Nanobody mutants against a Cas6/Cse3/CasE protein

The target is the type I-E CRISPR-associated protein Cas6/Cse3/CasE from Ignavibacteriota.

Target sequence: MLHLSLITLPRESLKWRFLKPYELHQILWKGFGNLERGEQKKRFLYRHNELNDVHSVLVQSVTEPDWSFLANEADGSIVQMKSFNPLAISGEKPLRFMLRANPVVTRKYPDGTKRRIAVGSDRKRLQKILNVESLSDLPSRELMLMNWLQKCGEKKGFAIASASNGSREQMLCEVGPNRDIILRKHDQKSTKDRITITSVDFTGMLKVTDVQKFATAMQAGIGRARSFGCGLLSVAIG

Starting nanobody, numbered sequentially like the target: QVQLQESGGGLVQAGGSLRLSCAASGNTFSDEIMGWYRQAPGKEREFVAAISSFGFTSYADSVKGRFTISRDNAKNTVYLQMNSLKPEDTAVYYCASIDSGYWGQGTQVTVSS

Structure prediction before any mutation:
Amino acid sequence: MLHLSLITLPRESLKWRFLKPYELHQILWKGFGNLERGEQKKRFLYRHNELNDVHSVLVQSVTEPDWSFLANEADGSIVQMKSFNPLAISGEKPLRFMLRANPVVTRKYPDGTKRRIAVGSDRKRLQKILNVESLSDLPSRELMLMNWLQKCGEKKGFAIASASNGSREQMLCEVGPNRDIILRKHDQKSTKDRITITSVDFTGMLKVTDVQKFATAMQAGIGRARSFGCGLLSVAIG
Amino acid sequence: QVQLQESGGGLVQAGGSLRLSCAASGNTFSDEIMGWYRQAPGKEREFVAAISSFGFTSYADSVKGRFTISRDNAKNTVYLQMNSLKPEDTAVYYCASIDSGYWGQGTQVTVSS
Repeated sequence: MLHLSLITLPRESLKWRFLKPYELHQILWKGFGNLERGEQKKRFLYRHNELNDVHSVLVQSVTEPDWSFLANEADGSIVQMKSFNPLAISGEKPLRFMLRANPVVTRKYPDGTKRRIAVGSDRKRLQKILNVESLSDLPSRELMLMNWLQKCGEKKGFAIASASNGSREQMLCEVGPNRDIILRKHDQKSTKDRITITSVDFTGMLKVTDVQKFATAMQAGIGRARSFGCGLLSVAIG
Repeated sequence: QVQLQESGGGLVQAGGSLRLSCAASGNTFSDEIMGWYRQAPGKEREFVAAISSFGFTSYADSVKGRFTISRDNAKNTVYLQMNSLKPEDTAVYYCASIDSGYWGQGTQVTVSS
């Protein structure tokens, strides 16, 4: 069983007005503060959206959280909870999905250099290495990112659904823009001390190809940067 | 490391057909977007076709309807079927592992009128 919590925090409250991404993760961890030392593998995944007047935070966890510390706030915070069995998800029909992921890979280039990059972010470098005239001579950023997600799915029991139009197939996936969170150490003034977390929103339709692998992947998350609200794969059962 | 070797080039009459092959060695082939590029004498290398790891394709406008890219992941091989060849298709054709930036050695295609 997995637990879903939808937490709505008013942005006009002094407590939540300027909520930072890492601060949110620390606050959410308090919902699991009664866990004993060594239960760290029973972690949570979350996705944060800033809406007009609220922070909307979806949290998925293996352990039932205790949000009573939020209920003691007289600021209009709302918590809604439900649970579901990921092994009960049918693999017969495509599901709607949303994923915010940190799509980072390690690339080893022909000159021997090795870099960690967000997929699609190195297209100008590839243009130079491949010695092509234009970025339009390379696959699109979106195709590169969809290829990354499809490869994740191969190992994790899902595939991006496709639609046929005559002899052509189209992947049913939309790829959002890069969103970067730039972090600096408190006493550092150099750009080499920056930490950049890149996230990308994927939405569309997927097929479950292996129910057990898929259930494991939903619990574990897709990609990295879980502390910054990446990796939660959400589906609509239909 | 990825190593790419093209084959199947040669001399062909205008209107004819050729099939190029690109054999890859290395354990990342099935994950990569693969492509074909070409370079005519005195010109820049230009895009011809690309295929995703799961078979989704794109083509340059100049070759749409005449060329077909395909892949066989079991054989670690990418193909370019070239039909209705024209003299302006004359070039050295290069296979590429696009995501990683690796080239093959190239194979000459010459189309005579």

All structures were computed, and every binding gain or loss is a prediction from a modeled interface rather than a measurement.

Mutant 1. The binder took two swaps, F to Y at position 54 in CDR2 and I to Y at position 98 in CDR3. F54 had rested against the target's Q150, and I98 against its P139. The result was a predicted loss. Y54 added the target's N147 and M171, and Y98 added L130 and L138, but the binder's Y102 lost its hydrogen bond to the K108 backbone. The extra bulk may have displaced CDR3.

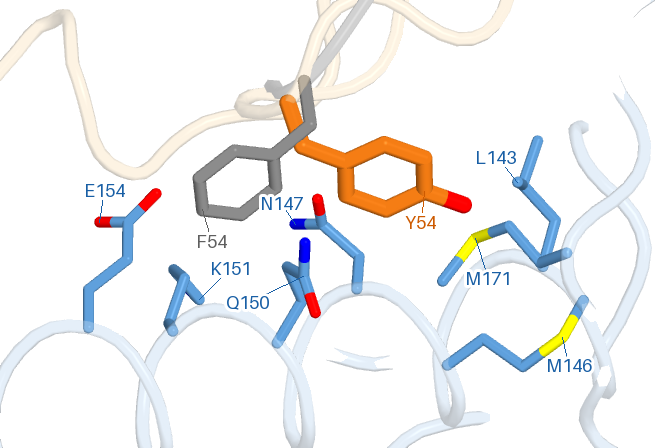
F to Y at position 54 near the target's N147, Q150 and M171, with the old side chain gray, the new one orange and target residues blue. Only one of the repeated predictions is pictured each time, with dashes for its possible hydrogen bonds; some don't hold up in repeat predictions, and the text doesn't count them.

Mutant 2. The swap was I to L at position 33 in CDR1, where isoleucine lay against the target's P139, L143, M144 and N147. Predicted binding was essentially unchanged, and the starting design stayed the running best. Leucine kept only P139 and the pose shifted. New framework contacts with the target's D137 may have offset those lost.

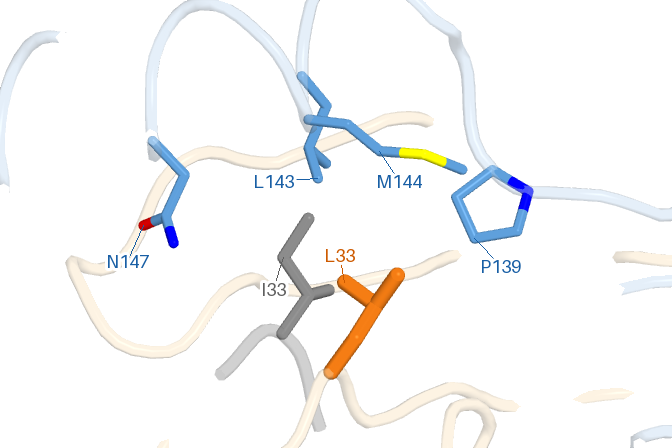
I to L at position 33, with the target's P139, L143, M144 and N147.

Mutant 3. In CDR3, I to L at position 98 came with S to F at position 100. I98 had touched the target's P139, while S100 only grazed K108, Y109, P110 and L126. A large predicted loss followed. The complex could not be placed reliably, so any crowding by either side chain is conjecture.

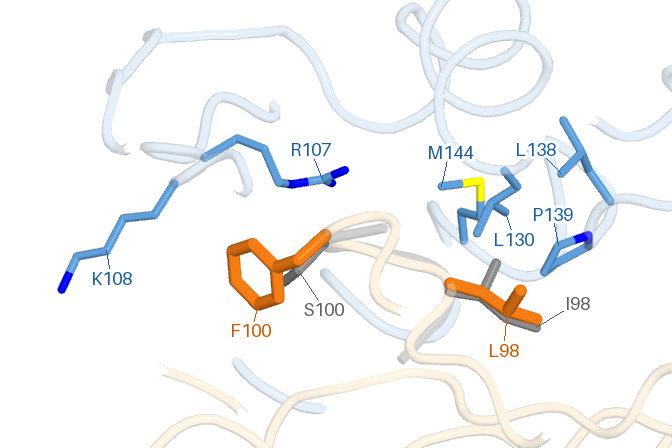
I to L at position 98 and S to F at position 100, near the target's R107, K108, L130 and P139.

Mutant 4. This paired F to Q at position 56 in CDR2 with D to N at position 99 in CDR3. F56 had brushed the target's E169, and D99 made a backbone hydrogen bond to R107. The pair brought a predicted gain and became the running best. Q56 lightly touched the target's L143 and M171, N99 kept the R107 bond, and the binder's S30 gained a backbone bond to K151. Shedding an underused ring or a charge may have helped, but neither swap was tested alone.

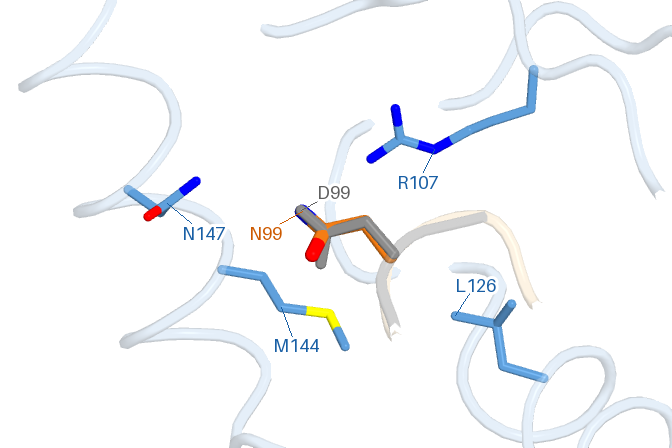
D to N at position 99, with the target's R107, L126, M144 and N147.

Mutant 5. The binder's S30, the CDR1 residue with that backbone bond to the target's K151, underwent a lone swap, S to F at position 30. The predicted loss was large. Phenylalanine found no lasting contact. A big hydrophobic ring may have disturbed the loop, though the contacts do not explain so steep a drop.

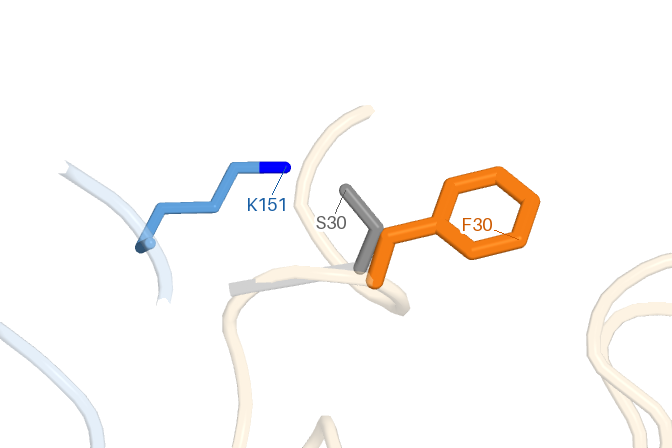
S to F at position 30, beside the target's K151.

Mutant 6. The swaps were I to S at position 98 and Y to N at position 102, both in CDR3. I98 had met the target's P139, while Y102 lay on P110 and hydrogen-bonded to the K108 backbone. Together they gave a large predicted loss. No dependable pose emerged, plausibly because smaller polar residues stripped the loop of hydrophobic surface.

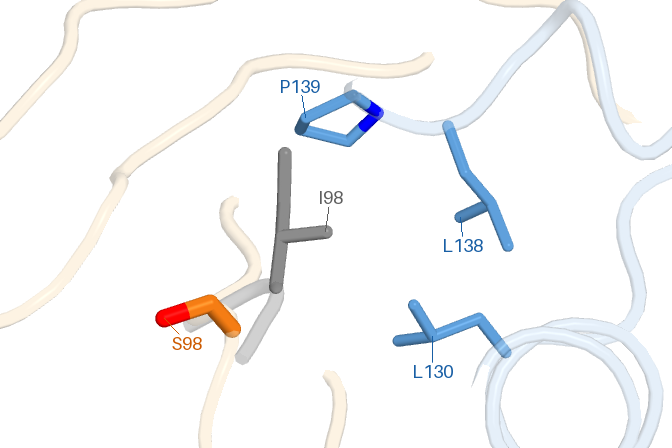
I to S at position 98, laid onto the earlier design's pose, with the target's L130, L138 and P139.

Mutant 7. Next came I to M at position 33, replacing the side chain that sat against the target's P139, L143, M144 and N147. This was a predicted loss. Methionine reached the same residues, although the binder's F54 left M146. Its flexible, unbranched chain may have been costlier to hold in place than isoleucine or leucine.

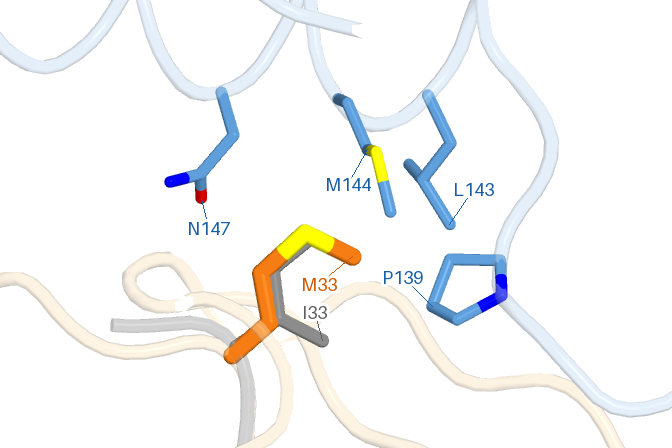
I to M at position 33, among the target's P139, L143, M144 and N147.

Mutant 8. G to R at position 101 in CDR3 accompanied Y to I at position 102. G101 had skimmed the target's P110, L126, I129 and L130, and Y102 engaged K108 and P110. The model returned a large predicted loss. The binding geometry was uncertain. Arginine may have been too bulky for glycine's place, and isoleucine could not offer tyrosine's ring or hydroxyl.

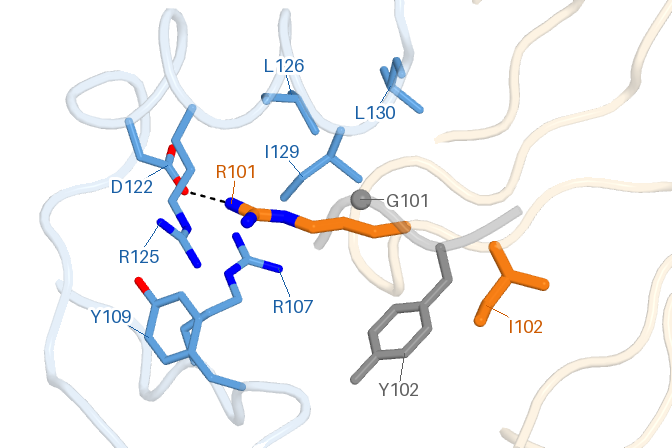
G to R at position 101 and Y to I at position 102, near the target's Y109, L126, I129 and L130.

Mutant 9. This combined S to G at position 30 with Y to S at position 102. S30 had bonded to the target's K151, and Y102 had contacted K108 and P110. A predicted loss resulted. Neither replacement held a stable contact. The binder's E44 reached the target's E133, and F54 traded M146 and M171 for K151 and E154, apparently without making up the difference.

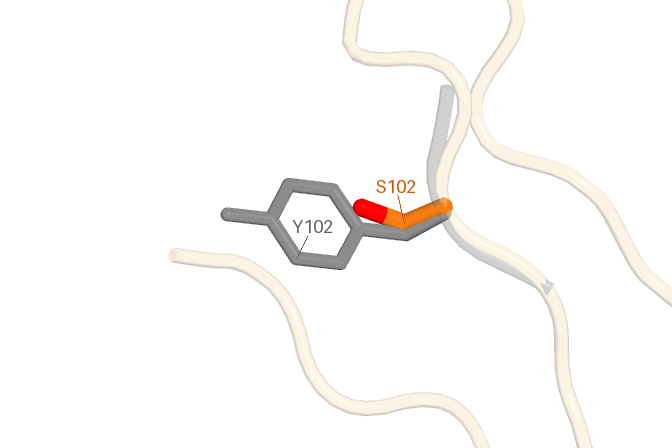
Y to S at position 102, with the old binder laid onto the new pose and no target residue close enough to draw.

Mutant 10. CDR1 received D to E at position 31 and I to S at position 33. D31 had touched the target's K151 and made a backbone bond to N147, while I33 covered P139, L143, M144 and N147. The outcome was a large predicted loss. The model settled on no trustworthy arrangement. Serine probably suited that mostly hydrophobic patch poorly, though the longer acid may have contributed.

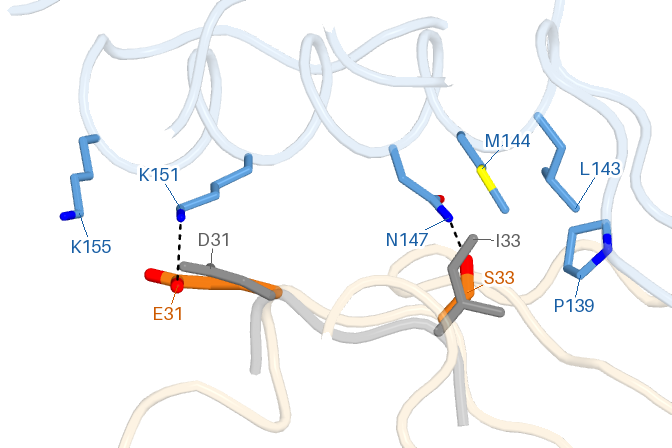
D to E at position 31 and I to S at position 33, near the target's L143, M144, N147 and K151.

Mutant 11. The binder carried F to T at position 54 and I to W at position 98. F54 had spread across the target's M146, N147, Q150 and M171, and I98 touched P139. These swaps produced a large predicted loss. With no credible pose, the cause was unclear: threonine may have covered too little surface, or tryptophan demanded too much room.

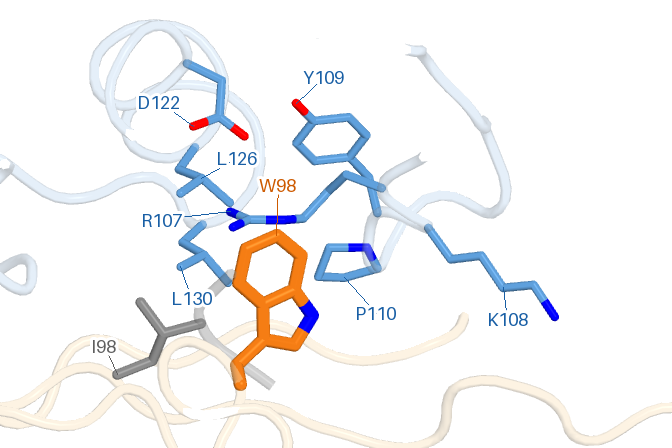
I to W at position 98, with the target's R107, Y109, P110, L126 and L130.

Mutant 12. Two small CDR3 residues changed, A to V at position 96 and G to D at position 101. A96 had grazed the target's L130, and G101 had loosely met P110, L126, I129 and L130. The mutant showed a predicted loss. V96 still hardly reached L130, while D101 pressed against I129. The pose moved, costing CDR1 its backbone bonds to the target's K151 and N147. A side chain at 101 may have pushed the binder aside.

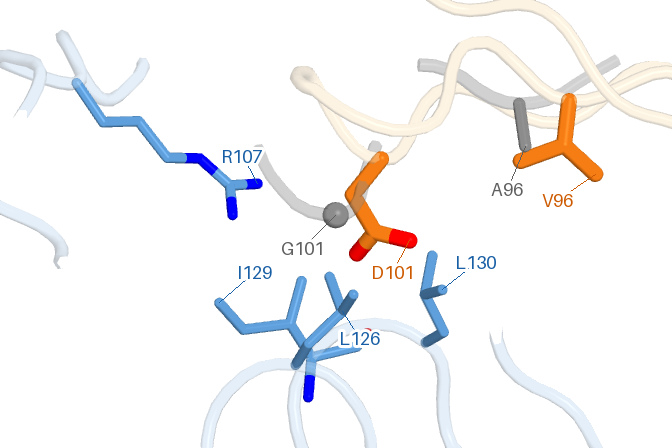
A to V at position 96 and G to D at position 101, near the target's L126, I129 and L130.

Mutant 13. S to D at position 58 in CDR2 was joined by I to V at position 98. S58 had no persistent partner, and I98 lay on the target's P139. A predicted gain made this the running best. D58 hydrogen-bonded to the backbone and side chain of the target's S140 and touched L143, while V98 kept P139. The binder's F47, A50 and S52 gained contacts, although S30 and D31 lost backbone bonds. A carboxylate accepts hydrogen bonds well, making D58 a plausible contributor, but the swaps were never separated.

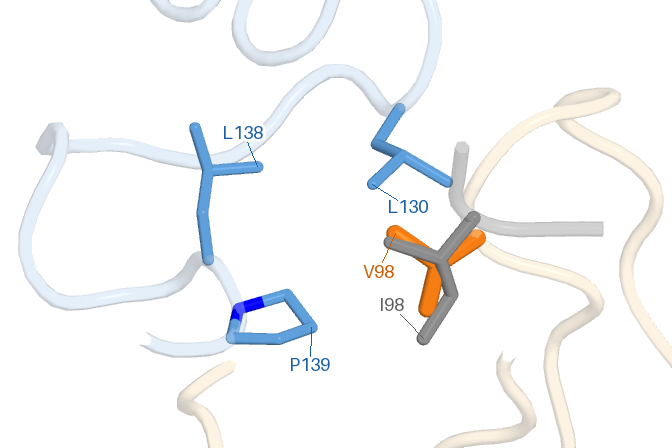
I to V at position 98, with the target's L130, L138 and P139.

Mutant 14. Within CDR2, A to S at position 50 came with Q to D at position 56. A50 had rested on the target's P139, and Q56 by now lay against L143, M146 and M171. The combination led to a predicted loss. S50 lost hold of the target, D56 formed a salt bridge with its R168, and the binder's S52 left L143 and N147. The new ion pair probably could not repay the lost packing.

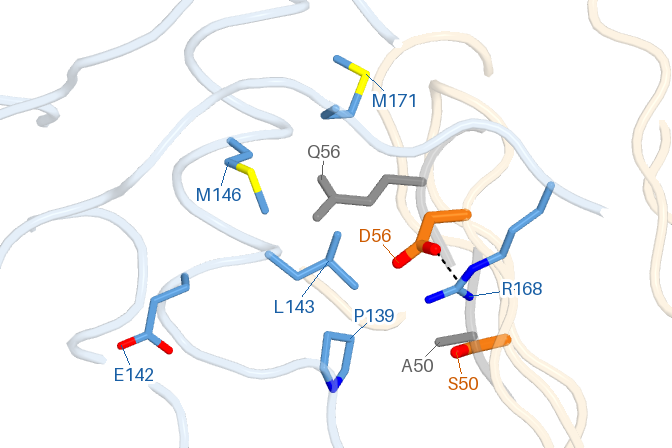
A to S at position 50 and Q to D at position 56, near the target's P139, L143, R168 and M171.

Mutant 15. The single swap was G to M at position 101, where glycine only brushed the target's I129 and L130. It registered as a predicted loss. Methionine packed against Y109, P110, L126, I129 and L130, so the contacts did not explain the result. Since the arginine and aspartate mutants also fell short, the loop may need glycine's small size or backbone freedom.

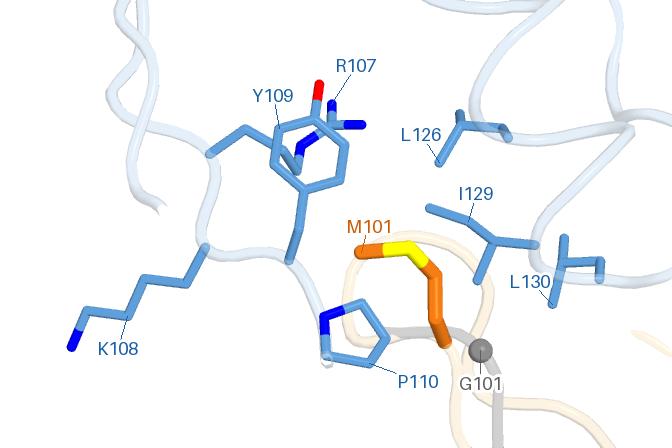
G to M at position 101, among the target's Y109, P110, L126, I129 and L130.

Mutant 16. The swap was N to V at position 99, where asparagine had leaned on the target's R107 and hydrogen-bonded to it. This yielded a predicted gain and a new running best. V99 made a backbone bond to the target's Y109, and the binder's E32 formed a salt bridge with R107. Valine may have freed the arginine for this partner while suiting the nonpolar residues nearby.

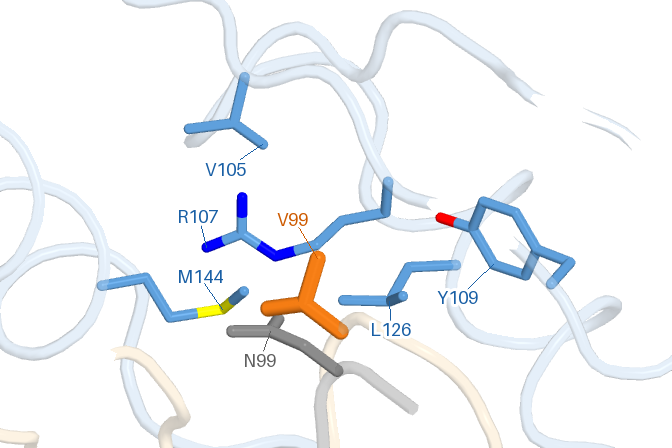
N to V at position 99, with the target's V105, R107, Y109, L126 and M144.

Mutant 16 was the best design overall, a large predicted gain over the start with a confidently modeled interface. It carried Q56, D58, V98 and V99.

Final sequence: QVQLQESGGGLVQAGGSLRLSCAASGNTFSDEIMGWYRQAPGKEREFVAAISSFGQTDYADSVKGRFTISRDNAKNTVYLQMNSLKPEDTAVYYCASVVSGYWGQGTQVTVSS

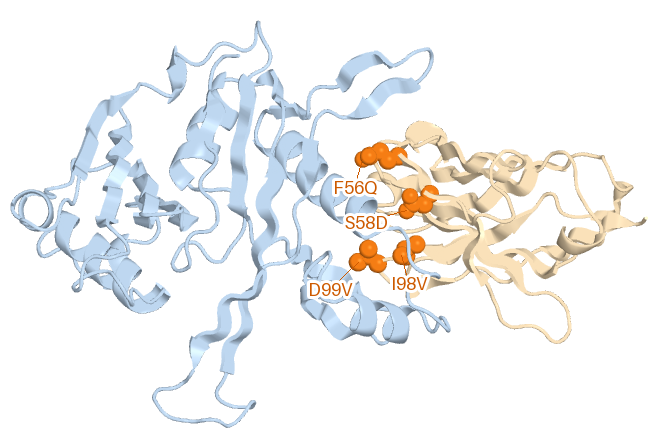
The whole final complex, with the target pale blue, the binder pale orange and side chains that differ from the start as orange spheres.

The predictions favored a binder that covered the target's P139 and neighboring helix with compact nonpolar side chains: isoleucine or leucine at 33, alanine at 50 and valine at 98. They favored an aromatic ring at 54 along Q150 and K151, neutral glutamine at 56, and aspartate at 58 to bond with S140. The binder's D31 and E32 paired with the target's K151 and R107, and S53 bonded to N147. Its framework Y37, F47 and W103 met the target's V132, D137 and L130. In CDR3, the models preferred valine at 99, glycine at 101 and tyrosine at 102 against the target's Y109 and P110.

The predictions argued against phenylalanine at 30, methionine at 33 and a side chain at 101. On the weaker evidence of paired swaps, they also disfavored aromatics at 98 or 100, serine at 33 or 98, and giving up the ring at 54 or 102. Extra contacts alone did not ensure a predicted gain.